Scientist: The target is a bacterial DNA-binding protein, with this sequence: MNYPWLDEYCSQKPGAVKEFKVEWNATRYLIGGKMFALCGSDNTGRPIITLKLLPAEGDFFRSQYTDILPGYYMNKVHWNSVYLDGAVPDEVLRGLVDQSYDILLASLPKKVRQELL

The starting design is an antibody Fv: VH: QVQLVQSGAEVKKPGSSVKVSCKASGYTFSTRGISWVRQAPGQGLEYLGIIFLRNGKTNYNEKFKGRVTITADKSTSTAYMELSSLRSEDTAVYYCARGGGYIRKGNVLMDVWGQGTMVTVSS VL: DVVMTQSPLSLPVTLGQPASISCRSSQSPLDENEEPLLYWFQQRPGQSPRRLIYEISNRDSGVPDRFSGSGSGTDFTLKISRVEAEDVGVYYCMQDFFFRITFGQGTKLEIK

Predicted starting complex, target first:
Amino acid sequence: MNYPWLDEYCSQKPGAVKEFKVEWNATRYLIGGKMFALCGSDNTGRPIITLKLLPAEGDFFRSQYTDILPGYYMNKVHWNSVYLDGAVPDEVLRGLVDQSYDILLASLPKKVRQELL
Amino acid sequence: QVQLVQSGAEVKKPGSSVKVSCKASGYTFSTRGISWVRQAPGQGLEYLGIIFLRNGKTNYNEKFKGRVTITADKSTSTAYMELSSLRSEDTAVYYCARGGGYIRKGNVLMDVWGQGTMVTVSS
Amino acid sequence: DVVMTQSPLSLPVTLGQPASISCRSSQSPLDENEEPLLYWFQQRPGQSPRRLIYEISNRDSGVPDRFSGSGSGTDFTLKISRVEAEDVGVYYCMQDFFFRITFGQGTKLEIK
């Protein structure tokens, strides 16, 4: 809604695969079979993107932005949800997507990572 | 003082429809959803669906899709559940419950319930 | 479809003794990062359900601290450390995962 660039940004990440998951009514973005972004909604129906961050980074961004929350339907240590009808600046959200992608990419076996890039 | 007050008991014939109301007070109605749950006599709880008041979207239990319609009127802080093509097995107490709020301190999904509305379907 | 299975379905308990109710989700396998939301409700005789526990282990305001929830993955437990007469009723677990909401069949707690 407030981030019309978000779908393309996630999709164009090297090796990224976009998947609409009918059972969740949500879109996933994957690298090497691992999800780095989930676009869905919270239990009030508000649109969110859920992203993996380092725990200290998640804590920091949640302290700075009321629109960044512990991950919805995901473990709360690493996953964080960002309201897509909120006020998080574009540059901040791009950085969060980048971090999530980089974390998941780095978690892949070296041979798999090299084949995808 | 959050309250959900439902309309009174109904007796219906098979094949007809019923519309149960749920009037909310004590909170900002438009920021939360309203969910509906039923309980047949002597049976457990069964989820019917939810309306999200922020955007008006609905989510229905697949079992009832096509027969259930959930609506709301923000000006009266009232939600409605309409069930069509009634059968005897639809005899139940129908509850509204406040839907989920933001994941702030405390999750608010089904945290407040209405008193229930008995709907009896008999010929 | 996800099925939430409670055990036992009937639970007679001596006043003042502990009680434990199990809830198991048929949703398997879960990705290790996915966490369905799990809730516990109490329904006293003749009353509407009341939420006791949200998100596995968080007690609602006004719920006595003798109630506790725990669990992970597909297995969850509601414990009452010391059953009181007012605890009589039916207890339901509920899972929410992407608005796929399912209740367990209920556990009837009675004082014997």

With residues numbered sequentially along each chain, how does it sit on the target?

Colleague: All structures and binding effects here are computed, not measured. In CDR-L3, VL F97 and F98 lie against target W24 and Y73, while VL D96 hydrogen-bonds to that tyrosine. In CDR-L1, VL N33 and E35 pair backbone to backbone with the target loop at N75 and Y73. VH F52 covers target N43 to G45, and VH Y102 rests on target L69 and Y83.

Scientist: Suppose VL F97L were present. Would this Fv become a poorer binder?

Colleague: Yes, it is predicted to be poorer than the start. The phenylalanine lies against target W24 and Y73, whereas the leucine variant cannot be placed reliably. Those aromatic residues probably suit a broad ring better than a smaller, branched side chain.

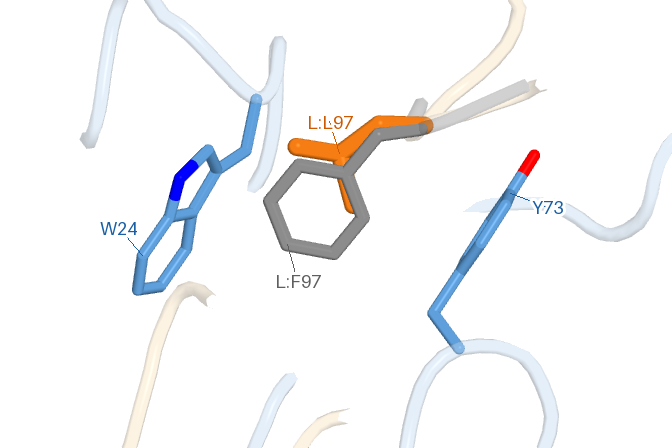
VL F97L is shown with the old side chain in gray, the new one in orange, and target W24 and Y73 in blue. Throughout, dashed lines are the polar contacts of just the one model drawn; the text counts only contacts that most of the models share.

Scientist: Is the VL Y39A variant a poorer binder than the starting design?

Colleague: Yes, far poorer in the prediction. This CDR-L1 tyrosine has no steady contact with the target, yet alanine leaves the binding arrangement uncertain. The contacts don't explain the loss, though the ring may support the antibody's own loops.

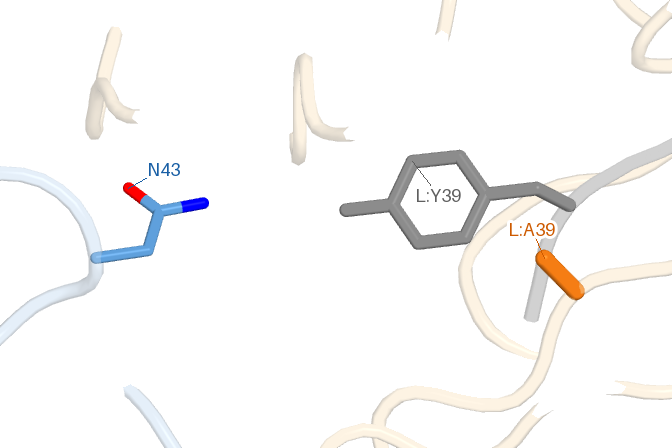
VL Y39A is shown with target N43.

Scientist: So if I introduce VL N33D, does binding go down?

Colleague: No, predicted binding goes up, making this the current lead. Aspartate keeps the backbone bond to target N75 and the contact with W79. It trades asparagine's other hydrogen bond to N75 for one to target W79 and a salt bridge with target K52. Adding a complementary charge with little change in shape is the likely benefit.

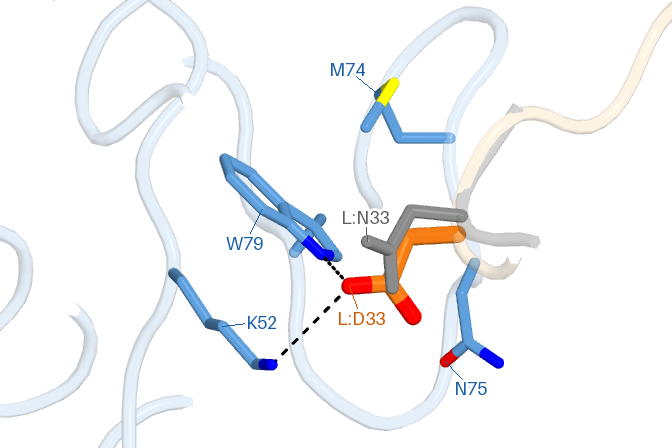
VL N33D is shown with target K52, M74, N75 and W79.

Scientist: I'm worried VL D33L might wreck binding. Should I be?

Colleague: Yes, binding is predicted to worsen greatly, and no dependable bound structure emerges. Leucine's side chain can neither pair with target K52 nor hydrogen-bond to W79, which plausibly contributes. Aspartate stays.

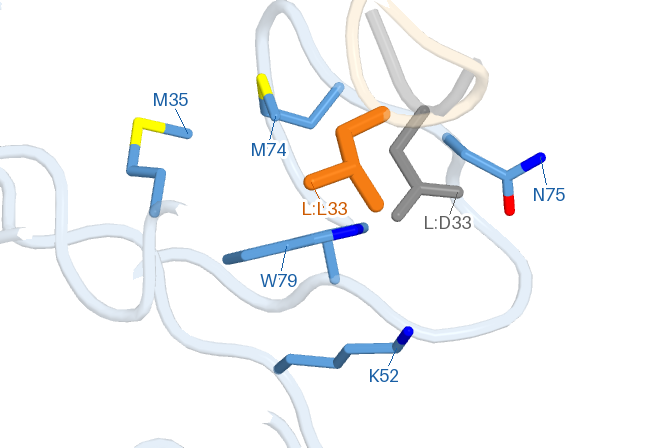
VL D33L is shown with target K52, N75 and W79.

Scientist: Suppose VL F98M were present. Would the binder be poorer?

Colleague: Yes, it is expected to be poorer. Methionine still touches target W24 and Y73, but loses phenylalanine's contact with target L38 and its backbone hydrogen bond to Y73. The rigid ring seems to fill this hydrophobic patch and position the backbone better than a flexible chain.

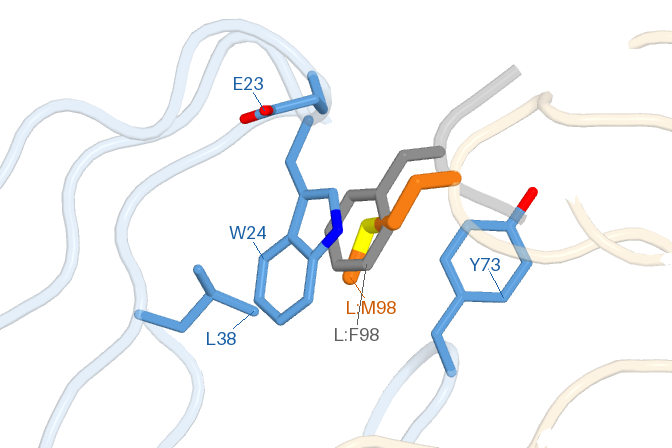
VL F98M is shown with target W24, L38 and Y73.

Scientist: Is the VH I103T variant a poorer binder than the current lead?

Colleague: No, it is modelled as a better binder, so the mutation joins VL N33D. This CDR-H3 isoleucine only grazes target Y83, and threonine makes no lasting target contact. A smaller, more polar residue may suit the loop, but the contacts offer no explanation.

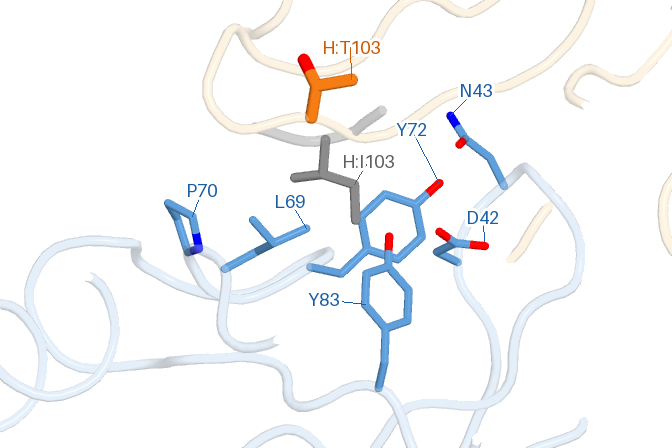
VH I103T is shown with target residues including L69, Y72 and Y83.

Scientist: If I introduce VH G99N, does binding drop?

Colleague: No, computed binding rises, and this mutation is kept too. Glycine has no stable target contact, while asparagine rests against target N43. The added side chain may fill a gap beside that loop or make CDR-H3 less flexible.

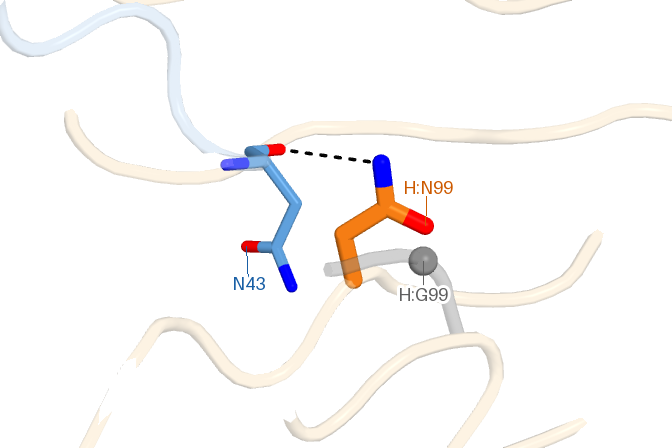
VH G99N is shown with target N43.

Scientist: Should I worry that VH R32S might wreck binding?

Colleague: No, it is predicted to enhance binding and enters the current lead. Both residues merely brush target T44 from CDR-H1. Elsewhere, VH Y102 gains a backbone hydrogen bond to target D42, while VL D33 loses its hydrogen bond to target W79 and VL E34 its contact with target M74. The benefit looks indirect, perhaps because removing a bulky, charged residue lets CDR-H3 settle differently.

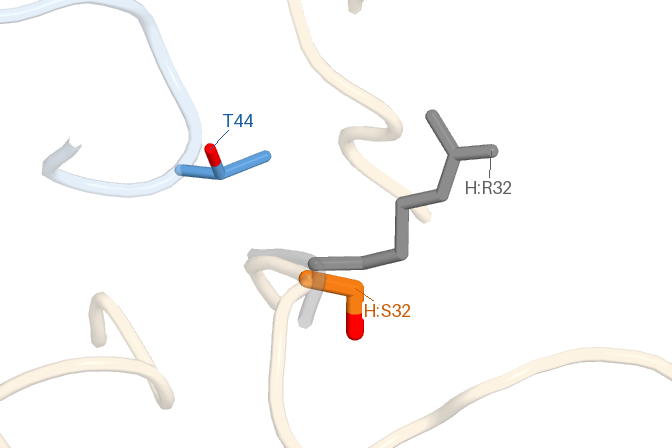
VH R32S is shown with target T44.

Scientist: Suppose the design carried VL D33I. Would it be a poorer binder?

Colleague: Yes, a poorer one by prediction. Isoleucine preserves the backbone bond to target N75 and the contact with W79, but the salt bridge to target K52 disappears. Gains elsewhere, including a hydrogen bond from VH N99 to the backbone of target N43, apparently cannot compensate.

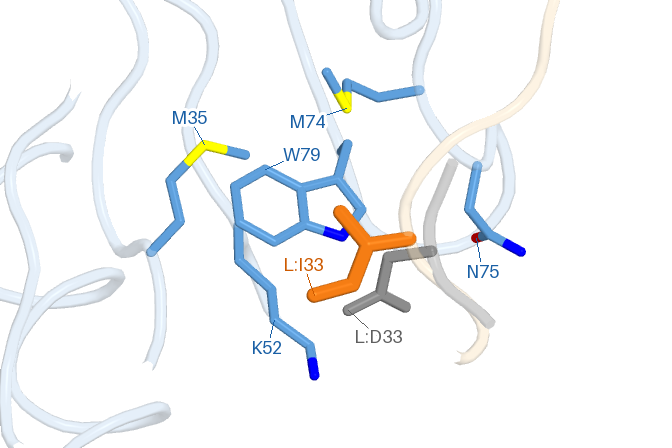
VL D33I is shown with target K52, N75 and W79.

Scientist: Does the VH Y102L variant bind more poorly than the current lead?

Colleague: No, it is predicted to be about equivalent, so tyrosine stays. Leucine gives up the hydrogen bonds to target D42 and P70, keeps the backbone bond to Y83, and nestles among target D42, I48, L69, Y72 and Y83. New hydrophobic packing may offset the lost polar bonds.

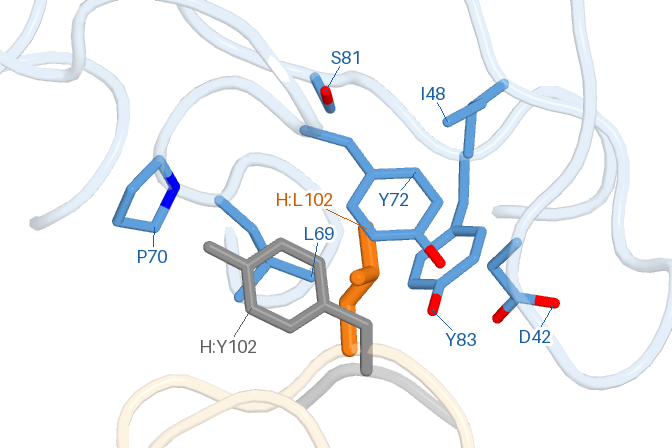
VH Y102L is shown with target D42, I48, L69, P70, Y72 and Y83.

Scientist: So if I introduce VL E34I, does binding go down?

Colleague: Yes, predicted binding drops. Isoleucine keeps glutamate's contact with target W24 and adds M74. Despite some gains elsewhere, VL E35 loses its salt bridge with target K76, and VL F99 its backbone hydrogen bond to target Y73. Branching so close to the backbone may disturb how the VL loops sit.

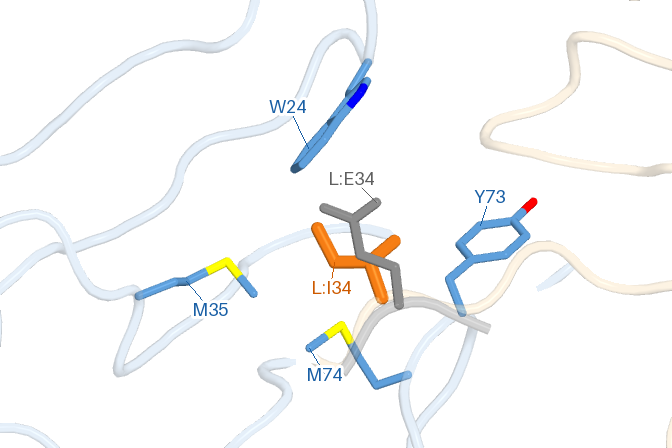
VL E34I is shown with target W24, Y73 and M74.

Scientist: I'm worried VH R104Q might ruin binding. Should I be?

Colleague: No, it seems to leave computed binding alone. Arginine hydrogen-bonds to the backbone of target R62 and Y65, while the shorter glutamine lies against target L69 instead. Those bonds appear replaceable, but the current lead keeps arginine.

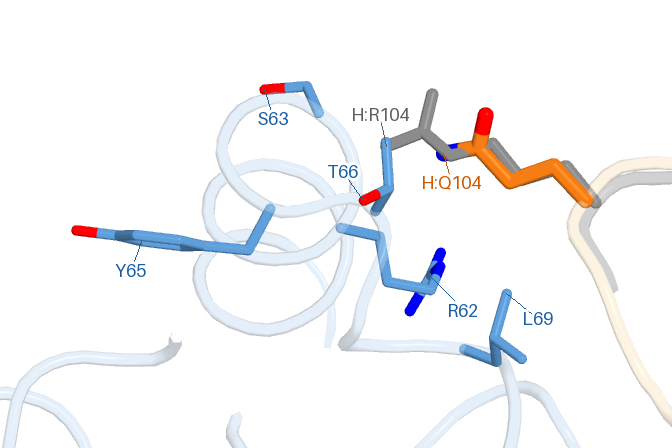
VH R104Q is shown with target R62, Y65 and L69.

Scientist: Suppose VH R54I were present. Would binding be poorer?

Colleague: No, it is expected to be about as good as before. This CDR-H2 arginine touches target R46, bringing like charges together, whereas isoleucine touches target G45. Relief from repulsion may balance the lost packing. The mutation is not carried forward.

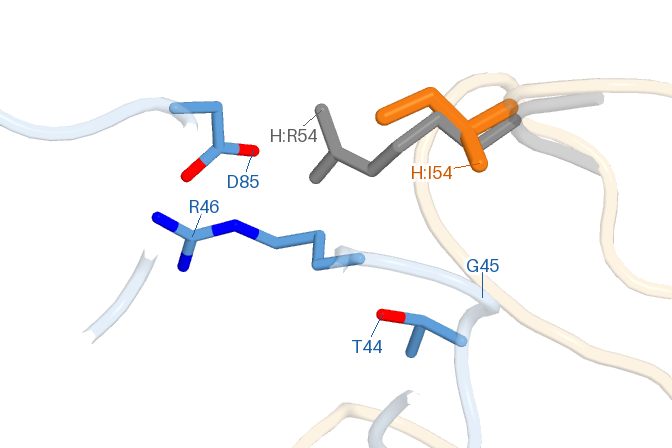
VH R54I is shown with target G45 and R46.

Scientist: Is the VH I50Q variant a poorer binder than the current lead?

Colleague: No, this trial predicts a comparable binder, and isoleucine remains. Either CDR-H2 side chain only skims target N43, probably too lightly for the change in polarity to matter.

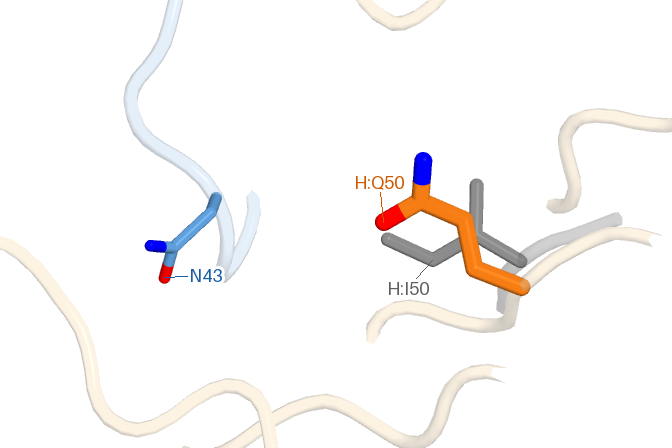
VH I50Q is shown with target N43.

Scientist: If I introduce VH G101N, does binding fall?

Colleague: Yes, modelled binding falls. Glycine's backbone hydrogen bond to target N43 gives way to an asparagine contact with target T44. Among other shifts, VH G100 picks up a backbone bond to N43, but VH N99 and L109 lose their packing there, and VH Y102 loses its bond to target D42. A side chain here seems to rearrange CDR-H3 unfavorably.

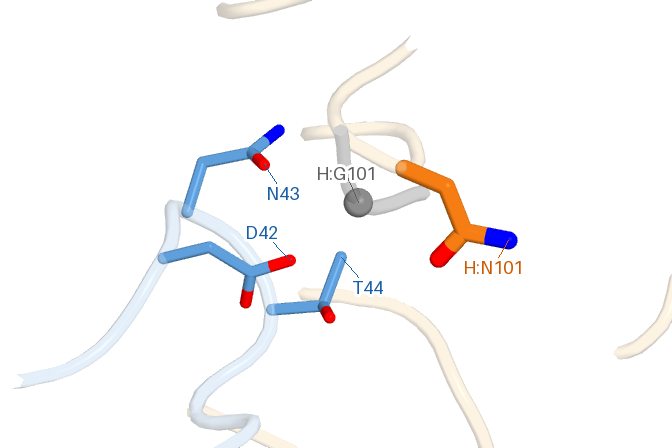
VH G101N is shown with target D42, N43 and T44.

Scientist: Should I be worried about VL E34L spoiling binding?

Colleague: No, predicted binding holds steady, and glutamate is retained. Like isoleucine, leucine keeps the contact with target W24, adds M74, and costs VL E35 its salt bridge to target K76, so that loss alone is unlikely to explain isoleucine's result. With leucine, VL F99 keeps its bond to target Y73, and VL E35 gains one to target N75. Branching farther from the backbone may be easier to accommodate.

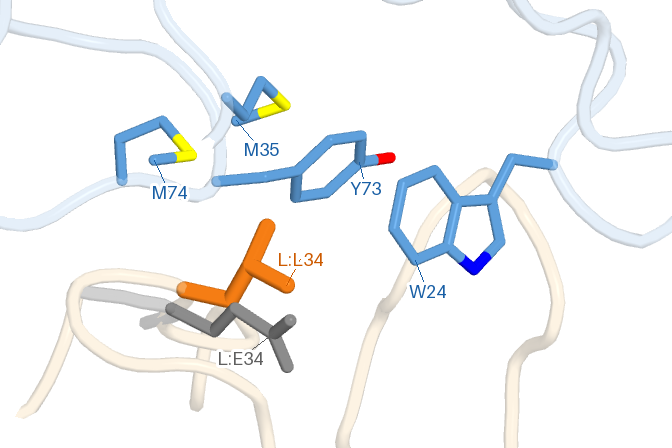
VL E34L is shown with target W24, Y73 and M74.

Scientist: Suppose VL D33R were present. Would this be a poorer binder?

Colleague: Yes, it is predicted to be poorer. Arginine keeps the backbone bond to target N75 and leans on that residue, but loses the contact with target W79 and the salt bridge to K52. A long, positive side chain is presumably a poor partner for that lysine.

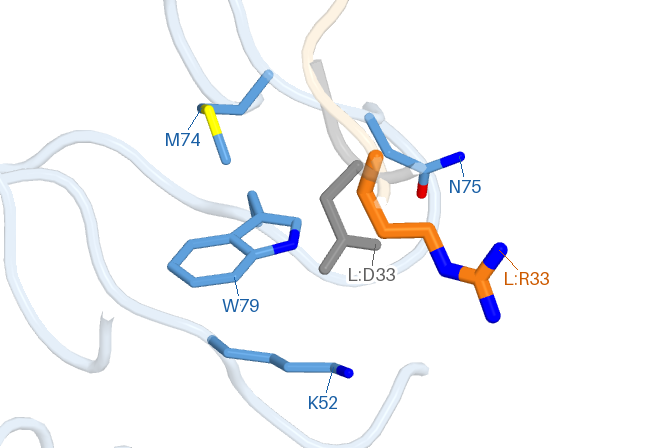
VL D33R is shown with target K52, N75 and W79.

Scientist: Which design comes out best overall?

Colleague: The one combining VL N33D with VH R32S, G99N and I103T, which is predicted to bind far better than the start and has a confidently modelled interface. Its sequence is: VH: QVQLVQSGAEVKKPGSSVKVSCKASGYTFSTSGISWVRQAPGQGLEYLGIIFLRNGKTNYNEKFKGRVTITADKSTSTAYMELSSLRSEDTAVYYCARNGGYTRKGNVLMDVWGQGTMVTVSS VL: DVVMTQSPLSLPVTLGQPASISCRSSQSPLDEDEEPLLYWFQQRPGQSPRRLIYEISNRDSGVPDRFSGSGSGTDFTLKISRVEAEDVGVYYCMQDFFFRITFGQGTKLEIK

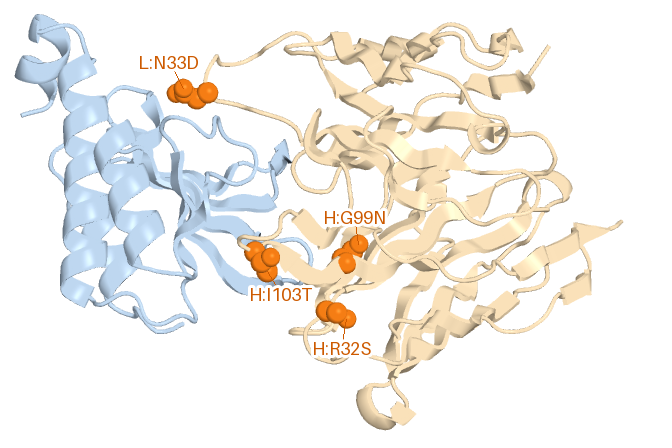
The whole final complex is shown with the target in pale blue, the binder in pale orange, and side chains that differ from the start as orange spheres.

Scientist: What does this target want from a binder?

Colleague: The predictions favor aromatic rings at VL 97 and 98 against target W24 and Y73, and aspartate at VL 33 facing target K52. They also favor keeping VL Y39, although it makes no steady target contact. Around target D42 to T44, they prefer asparagine at VH 99 and glycine at VH 101, with small polar residues at VH 32 and 103 on the margins of the interface.

There is more freedom at VH 50, 54, 102 and 104, where the substitutions tried leave predicted binding about level, and VL 34 accepts leucine. The changes to avoid are a hydrophobic or positive residue at VL 33, isoleucine at VL 34, added bulk at VH 101, and loss of the rings at VL 39, 97 or 98.